The surface this antibody Fv covers is mostly a helical face of histone H1 from Actinomycetota. Acidic side chains line much of it, giving way to a hydrophobic patch and a short loop. None of these binders has been made or tested, so all structures and binding effects are predictions.

Target sequence: MVDKRHDISERLSAIAEEIADLALESLRGSIEAGATKASQGEKRLTQARRAVEKAAHLLRSDLSDS

Starting binder: VH: EVQLVESGPGLVQPSQSLSITCTVSGFSYFNARVHWVRQSPGKGLEWLGVIGVLGFTYYNAAFISRLSITKDNSKSQVFFKMNSLQPNDTAVYYCDRHLNSGELPYYWGQGTLVTVSA VL: DVLMTQSPLSLPVSLGDQASISCRSSQTLQFGNVPTRLEWYLQKPGQSPKLLIYKVSNRDYGVPDRFSGSGSGTDFTLKISRVEAEDLGVYYCFQELLLPLTFGGGTKLEIK

Computed backbone of the complex, before any changes:
């Protein structure tokens, strides 16, 4: 039986990877357009991804603290 | 644990199509970025293409005219199809899962050998 | 296409030696402050490639600290401080920034 927190953690990790795909697409588009640094939108996507990853990690880590 | 297993035909006749299924286990559902790579003595490791988490596909231009990658998230499967095989397409074909997160960046399958008879 | 050139192609060593493997890209892989998407893999005989290093210098889980990666722009290096028998095999660099994604040609680490 899978703990509900573990299931939620896996779903959050999958969402973080969706955000990472969006960030990578944006990065490649910026390079093709001749930009020399990440856009504000790319930076926001990276922040969102890291926040979601942190949430996923907290749910996994908490499983071992009983 | 996460595992990727390639299932393919082994032997293919010239000009025929190759279909390989990559089955991912160890998740409650599949939603990951999957690359396809092949390895041959003459060309080493070649990246063939990728299907992203959102389902967008990118193909190496050398293969784009004959390559199709699709997936079925409900089955945790990614499907690789390449048309018009010739003997120089003989290689070990791998699927691998790349993550952009910093903790578990990849899982490679064991590979499946595809031989195109001369 | 970004060409990834590795040197040497073959690196004979004695156990306990330091080893240094070079990878050079035909275009810069640096884009501002974005982490550089450069990876190193080891393929042991009869096995699939296994990730060692991602984003130039980060060791994957379980990779011993005798492995280190460095570099920027177009020049990247993998170092092994003391080679062990389990380190023998072919090393590949890989860039995951510019399409098509490309591997280096490989460096075979082998016993003298």
């Amino acid at each position: 039986m899978v703990d509900k927190r573990h299931d939620i953690s896996e779903r959050l990790s999958a969402i973080a990877e969706e955000i990472a795909d969006l960030a990578l697409e944006s990065l490649r588009g910026s390079i093709e357009a001749g930009a020399t640094k990440a856009s504000q939108g790319e930076k926001r996507l990276t922040q969102a991804r890291r926040a979601v990853e942190k949430a996923a990690h907290l749910l996994r880590s908490d499983l071992s603290d009983s | 644990e996460v595992q990727l297993v390639e299932s393919g035909p082994g032997l293919v006749q010239p000009s025929q199509s190759l279909s390989i299924t990559c089955t991912v286990s160890g998740f409650s559902y599949f939603n990951a970025r999957v690359h396809w790579v092949r390895q041959s003595p003459g060309k080493g490791l070649e990246w063939l293409g990728v299907i992203g988490v959102l389902g967008f596909t990118y193909y190496n231009a050398a293969f784009i005219s004959r390559l199709s990658i699709t997936k079925d998230n409900s089955k945790s499967q990614v499907f690789f199809k390449m048309n018009s095989l010739q003997p120089n397409d003989t290689a070990v074909y791998y699927c691998d899962r790349h993550l952009n997160s910093g903790e578990l960046p990849y899982y490679w399958g064991q590979g499946t050998l595809v031989t195109v008879s001369a | 296409d970004v060409l990834m050139t590795q040197s040497p192609l073959s690196l004979p060593v004695s156990l306990g030696d330091q080893a240094s493997i070079s990878c050079r890209s035909s275009q810069t892989l640096q884009f501002g402050n974005v982490p550089t998407r450069l990876e190193w893999y080891l393929q042991k005989p009869g096995q699939s490639p296994k990730l060692l290093i991602y984003k130039v210098s980060n060791r994957d889980y379980g990779v011993p600290d005798r492995f280190s990666g460095s570099g920027s722009g177009t020049d990247f290096t993998l170092k092994i401080s003391r080679v062990e028998a389990e380190d023998l095999g072919v090393y590949y660099c890989f860039q995951e920034l510019l399409l098509p994604l490309t591997f280096g040609g490989g460096t075979k680490l082998e016993i003298k």

Numbering runs sequentially along each chain instead of following an antibody scheme. Each variant is built on, and compared with, the best design so far, called the template.

## Variant 1: both chains

Q: Heavy-chain Asn31 touches target Ala14 and hydrogen-bonds to Glu18, heavy-chain Gly52 grazes target Asp21, and light-chain Arg37 rests on target Leu24. What does heavy-chain N31L + G52N with light-chain R37K do?

A: Predicted binding is improved, and this becomes the template. Heavy-chain Asn52 settles against target Asp21, heavy-chain Leu31 finds no steady partner, and light-chain Lys37 stays on target Leu24. Filling the space beside Asp21 may help, but no replacement is isolated.

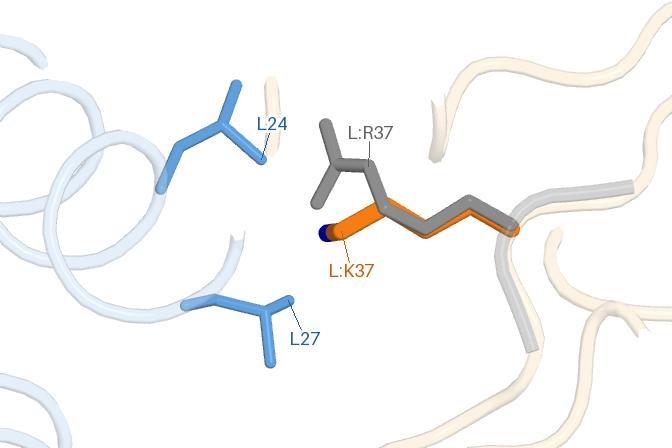
Light-chain R37K, with the old side chain gray, the new one orange, and target Leu24 and Leu27 blue. Each close-up shows one of several predicted models, with close polar atoms joined by dashes; only those that persist from model to model count as bonds in the text.

## Variant 2: amide to hydrocarbon

Q: Heavy-chain Asn52, in CDR-H2, lies against target Asp21. What happens with N52L alone?

A: The replacement improves predicted binding and is carried forward. The leucine reaches both Asp21 and Leu24 on the target, and heavy-chain Arg33 joins it against Leu24 while losing its bonds to target Glu17. A medium-sized nonpolar side chain probably suits Leu24 better than a polar amide does.

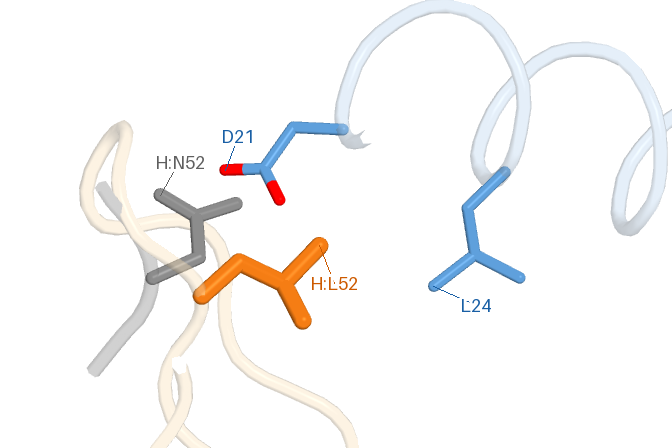
Heavy-chain N52L beside target Asp21 and Leu24.

## Variant 3: redistributing bulk

Q: Heavy-chain Leu52 touches target Asp21 and Leu24, heavy-chain Val53 meets target Glu17 and Asp21, and heavy-chain Leu99 also meets Glu17. How does heavy-chain L52W + V53A + L99H fare?

A: Predicted binding is sharply reduced. The tryptophan extends to target Glu25, but the alanine leaves target Glu17 and the histidine only brushes it. Heavy-chain Asn100 also loses its backbone hydrogen bond there. A looser hold on Glu17, or crowding by the large ring, could be responsible.

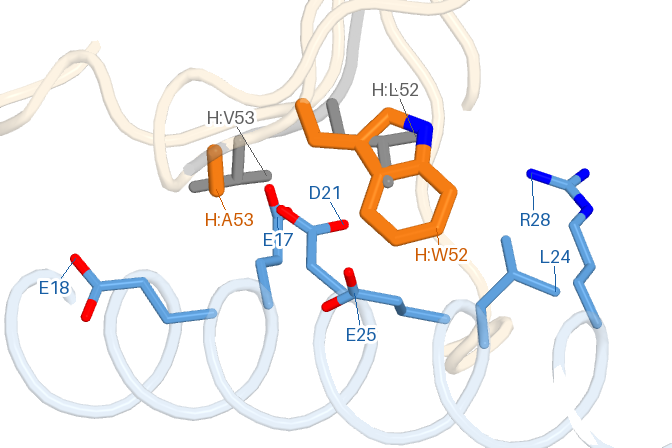
Heavy-chain V53A + L52W with target Glu17, Glu18, Asp21, Leu24, Glu25 and Arg28.

## Variant 4: along the helix

Q: Heavy-chain Phe30 rests on target Ala14 and heavy-chain Tyr58 on target Arg28, while heavy-chain Val53 touches target Glu17 and makes a backbone hydrogen bond to Asp21. What follows from heavy-chain F30I + V53L + Y58H?

A: There is a large reduction in predicted binding. The new leucine sits on target Ala14 and Glu18 without the Asp21 bond, and the isoleucine and histidine hardly reach the target. Together they seem to unseat the heavy-chain loops.

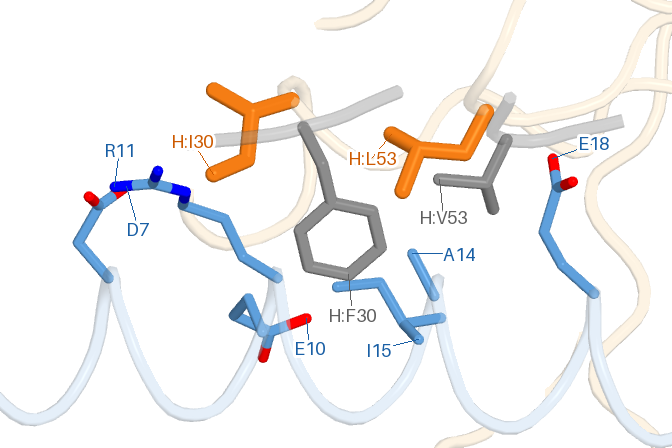
Heavy-chain V53L + F30I near target Glu10, Ala14 and Glu18, with the old binder laid onto the new pose.

## Variant 5: leucines in CDR-H1

Q: Heavy-chain Ser28 skims target Glu10. Its neighbor Tyr29 lies across target Asp7, Glu10 and Arg11, hydrogen-bonding to Asp7. What does heavy-chain S28L + Y29L change?

A: This pair greatly reduces predicted binding. Heavy-chain Leu28 remains marginal, and heavy-chain Leu29 has no lasting contact. Losing tyrosine is the likelier cause, since leucine offers this charged patch neither a broad ring nor a hydrogen-bonding group.

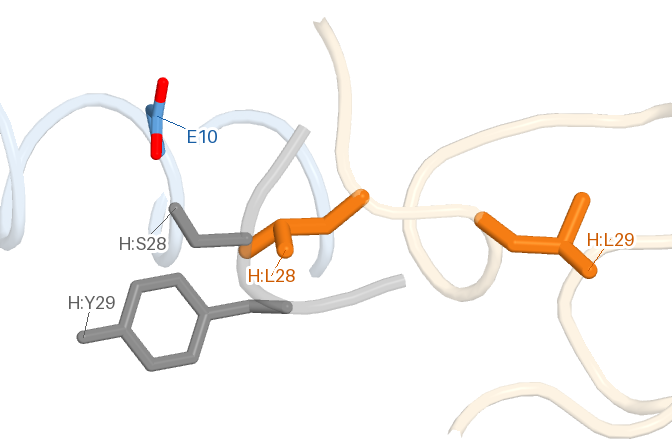
Heavy-chain Y29L + S28L near target Glu10, with the old binder superimposed on the new pose.

## Variant 6: helix and loop

Q: Heavy-chain Leu52 spans target Asp21 and Leu24, heavy-chain Leu99 meets target Glu17, and light-chain Gly32 bonds backbone to backbone with target Thr36. What about heavy-chain L52S + L99F with light-chain G32I?

A: Predicted binding is much reduced. The isoleucine adds a backbone bond to target Ala38 and contact with Lys37, and the phenylalanine stays on target Glu17. The serine, however, scarcely reaches target Asp21 and misses Leu24, which may outweigh those gains.

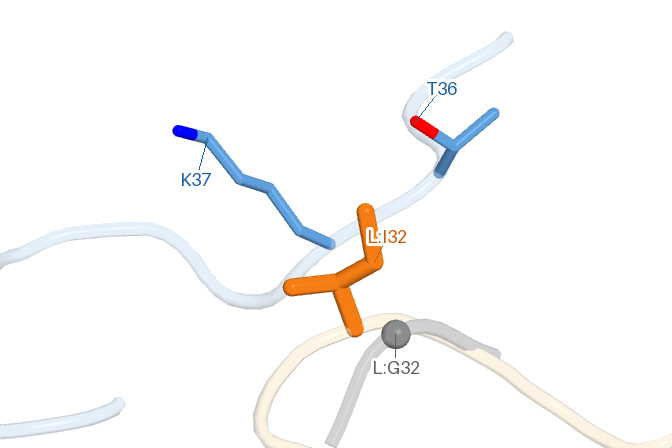
Light-chain G32I beside target Thr36 and Lys37.

## Variant 7: three hydroxyl groups

Q: Heavy-chain Tyr29 covers target Asp7, Glu10 and Arg11, heavy-chain Tyr58 leans on target Arg28, and heavy-chain Ser101 grazes target Glu17 and Arg49. What comes of heavy-chain Y29P + Y58K + S101G?

A: The variant shows strongly reduced predicted binding. The lysine forms a salt bridge with target Glu25, but neither proline nor glycine holds a contact. One new charge pair apparently cannot make up for the lost packing.

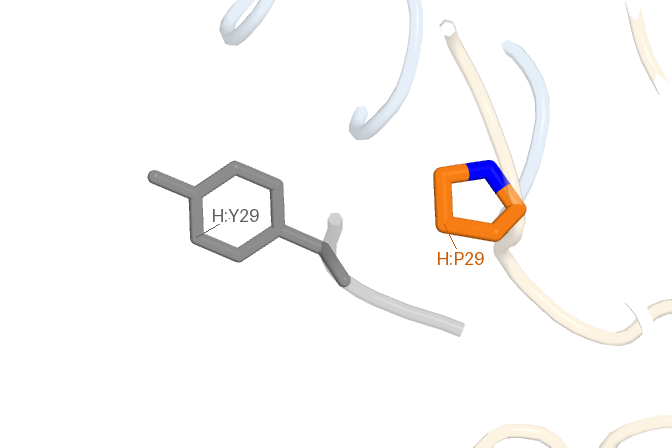
Heavy-chain Y29P, with the old binder laid onto the new pose and no target residue close enough to draw.

## Variant 8: smaller side chains

Q: Heavy-chain Leu31 has no steady target partner, and light-chain Leu99 lies against target Arg28. How does heavy-chain L31S with light-chain L99V compare?

A: Predicted binding is improved, and both replacements enter the template. The serine nestles against target Ala14 and Glu17, while heavy-chain Phe30 leaves Ala14. The valine keeps the Arg28 contact. A small polar residue may fit better against the acidic helix, though either replacement could supply the gain.

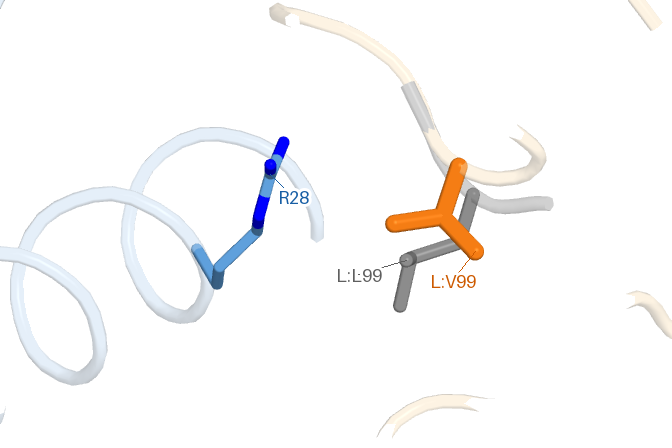
Light-chain L99V next to target Arg28.

## Variant 9: threonine in CDR-L1

Q: Light-chain Phe31 sits where helix meets loop, touching target Leu27, Ser30, Ile31 and Ala35 through Ala38. What does F31T do alone?

A: It reduces predicted binding severely. The threonine retains only target Ile31, and heavy-chain Arg33 and Leu52 both come away from target Leu24. Threonine is probably too small and polar to fill this largely hydrophobic corner.

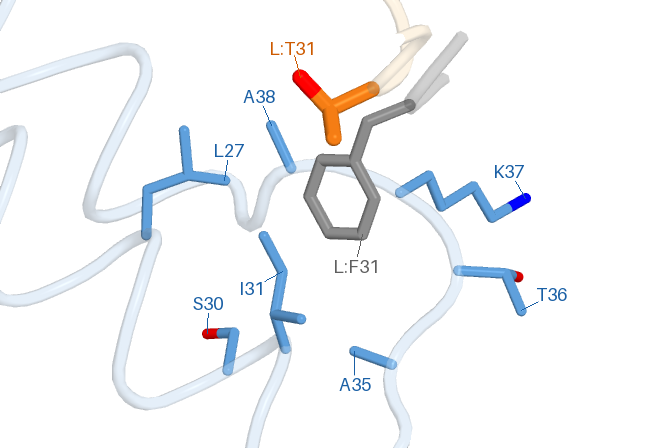
Light-chain F31T among target Leu27, Ser30, Ile31 and Ala35 through Ala38.

## Variant 10: three binding loops

Q: Heavy-chain Leu54 contacts target Glu18, Asp21 and Leu22, heavy-chain Asn100 hydrogen-bonds to target Glu17, and light-chain Phe31 fills the helix-loop corner. What results from heavy-chain L54G + N100Q with light-chain F31Y?

A: Predicted binding is reduced by a wide margin. The glycine makes only glancing contact, the glutamine keeps just the backbone bond to Glu17, and the tyrosine occupies the corner without target Ser30 and Ala38. Each site gives something up, so the cost may be shared.

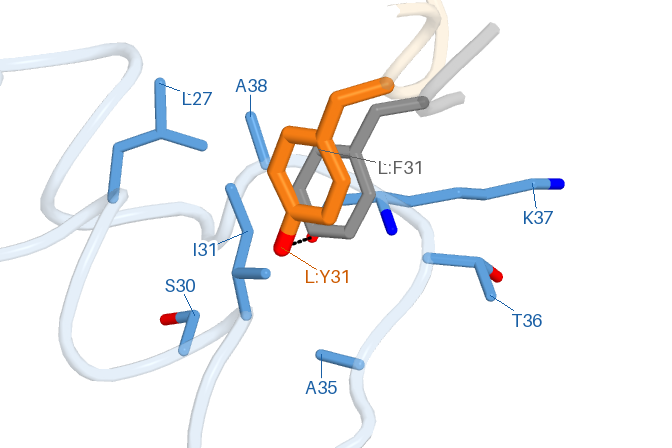
Light-chain F31Y with target Leu27, Ser30, Ile31 and Ala35 through Ala38.

## Variant 11: a light-chain pair

Q: Light-chain Phe31 bridges the target's helix and loop, while light-chain Leu101 just brushes target Arg28. Where does light-chain F31P + L101S lead?

A: To greatly reduced predicted binding. The proline touches target Leu27 and Ile31 but not the loop, and the serine has no stable contact. Light-chain Asn33 picks up target Glu42 and Lys43, which seems a poor substitute for the aromatic ring.

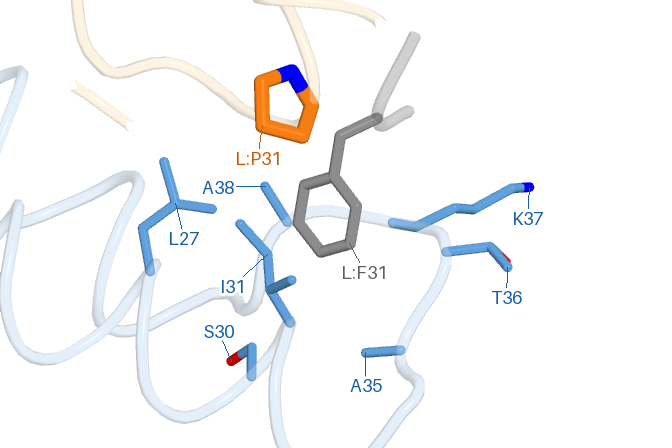
Light-chain F31P facing target Leu27, Ser30, Ile31 and Ala35 through Ala38.

## Variant 12: a positive charge

Q: Heavy-chain Leu52 touches both acidic Asp21 and nonpolar Leu24 on the target. How does L52K fare?

A: Predicted binding is steeply reduced. The variant cannot be placed reliably on the target, so contacts offer no explanation. Possibly the lysine's charge is unwelcome beside Leu24, especially with heavy-chain Arg33 already paired to Asp21.

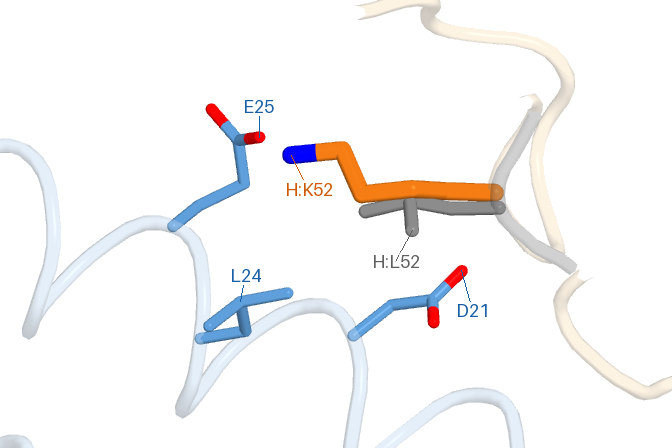
Heavy-chain L52K laid onto the template's pose, near target Asp21, Leu24 and Glu25.

## Variant 13: aromatic replacements

Q: Heavy-chain Ser28 now hydrogen-bonds to target Glu10, heavy-chain Tyr58 to target Glu25, and light-chain Gly32 to the backbone of target Thr36. What does heavy-chain S28Y + Y58F with light-chain G32Y bring?

A: A large reduction in predicted binding follows. Heavy-chain Tyr28 bonds to target Asp7, and light-chain Tyr32 adds target Lys37 and Ala38. The phenylalanine stays on target Arg28 but lacks the hydroxyl for Glu25. Heavy-chain Arg33 and light-chain Glu96 also lose hydrogen bonds, and these losses may outweigh the additions.

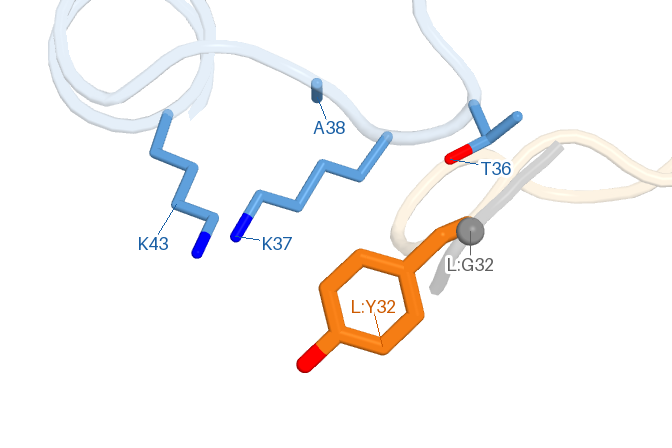
Light-chain G32Y near target Thr36, Lys37, Ala38 and Lys43.

## Variant 14: ring, size and charge

Q: Heavy-chain Tyr29 covers target Asp7, Glu10 and Arg11, heavy-chain Leu99 rests on target Glu17, and light-chain Leu101 skims target Arg28. What happens with heavy-chain Y29H + L99A and light-chain L101E?

A: Predicted binding is reduced, though less than in the earlier setbacks. The histidine preserves the tyrosine's contacts, and the new glutamate forms a salt bridge with Arg28. The alanine hardly reaches Glu17. That gap, or the cost of partly burying a charge, might explain the decline.

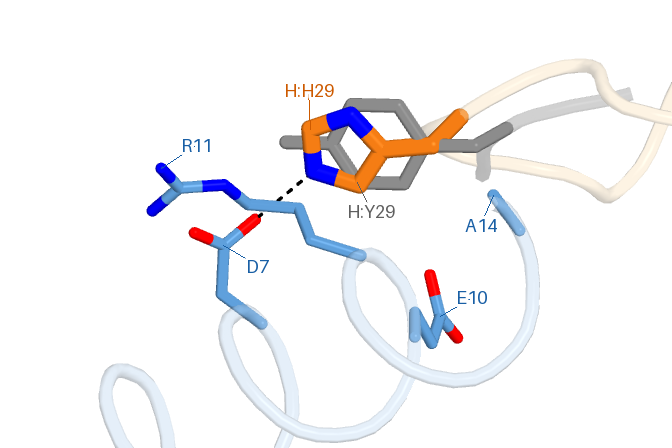
Heavy-chain Y29H beside target Asp7, Glu10, Arg11 and Ala14.

## Variant 15: rings at mid-helix

Q: Heavy-chain Leu54 lies on target Glu18, Asp21 and Leu22, and heavy-chain Asn100 hydrogen-bonds to target Glu17. What is the effect of heavy-chain L54Y + N100H?

A: Together they strongly reduce predicted binding. The tyrosine bonds to Glu18 but gives up Asp21 and Leu22, while the histidine loses Glu17 and merely grazes target Ala20. The rings may be too bulky to sit close to the helix.

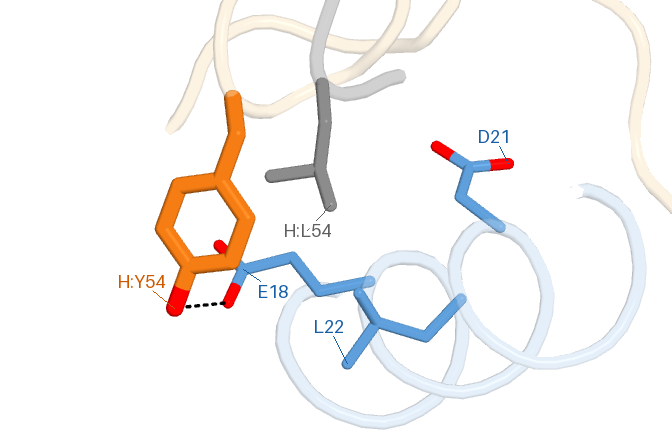
Heavy-chain L54Y with target Glu18, Asp21 and Leu22.

## What this target wants

The best design is variant 8, with predicted binding greatly improved over the start and a moderately confident modelled interface. Relative to the start, it carries heavy-chain N31S + G52L and light-chain R37K + L99V.

Final binder: VH: EVQLVESGPGLVQPSQSLSITCTVSGFSYFSARVHWVRQSPGKGLEWLGVILVLGFTYYNAAFISRLSITKDNSKSQVFFKMNSLQPNDTAVYYCDRHLNSGELPYYWGQGTLVTVSA VL: DVLMTQSPLSLPVSLGDQASISCRSSQTLQFGNVPTKLEWYLQKPGQSPKLLIYKVSNRDYGVPDRFSGSGSGTDFTLKISRVEAEDLGVYYCFQELLVPLTFGGGTKLEIK

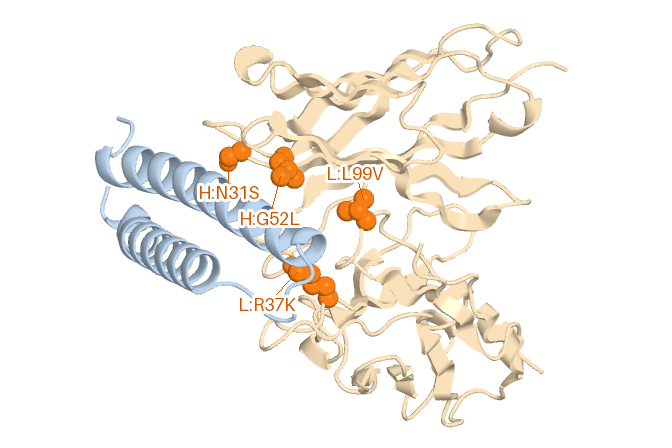
The whole final complex, with the target pale blue, the binder pale orange, and side chains that differ from the start as orange spheres.

The predictions favor two hydrophobic anchors, both supported by single replacements. At heavy-chain position 52, over target Asp21 and Leu24, leucine is preferred to asparagine or lysine. At light-chain position 31, phenylalanine fills the helix-loop corner as threonine cannot.

Evidence elsewhere comes from combined replacements and is less certain. On the heavy chain, it favors a hydrogen-bonding ring at 29, a small residue at 31, aliphatic side chains at 53, 54 and 99, and Tyr58 and Asn100 as hydrogen-bond partners for target Glu25 and Glu17. Heavy-chain Arg33, never replaced, supplies a salt bridge to target Asp21.

The predictions argue against shrinking either anchor, putting a positive charge at heavy-chain position 52, or trading close contact along the helix for an extra salt bridge or more contact with the loop.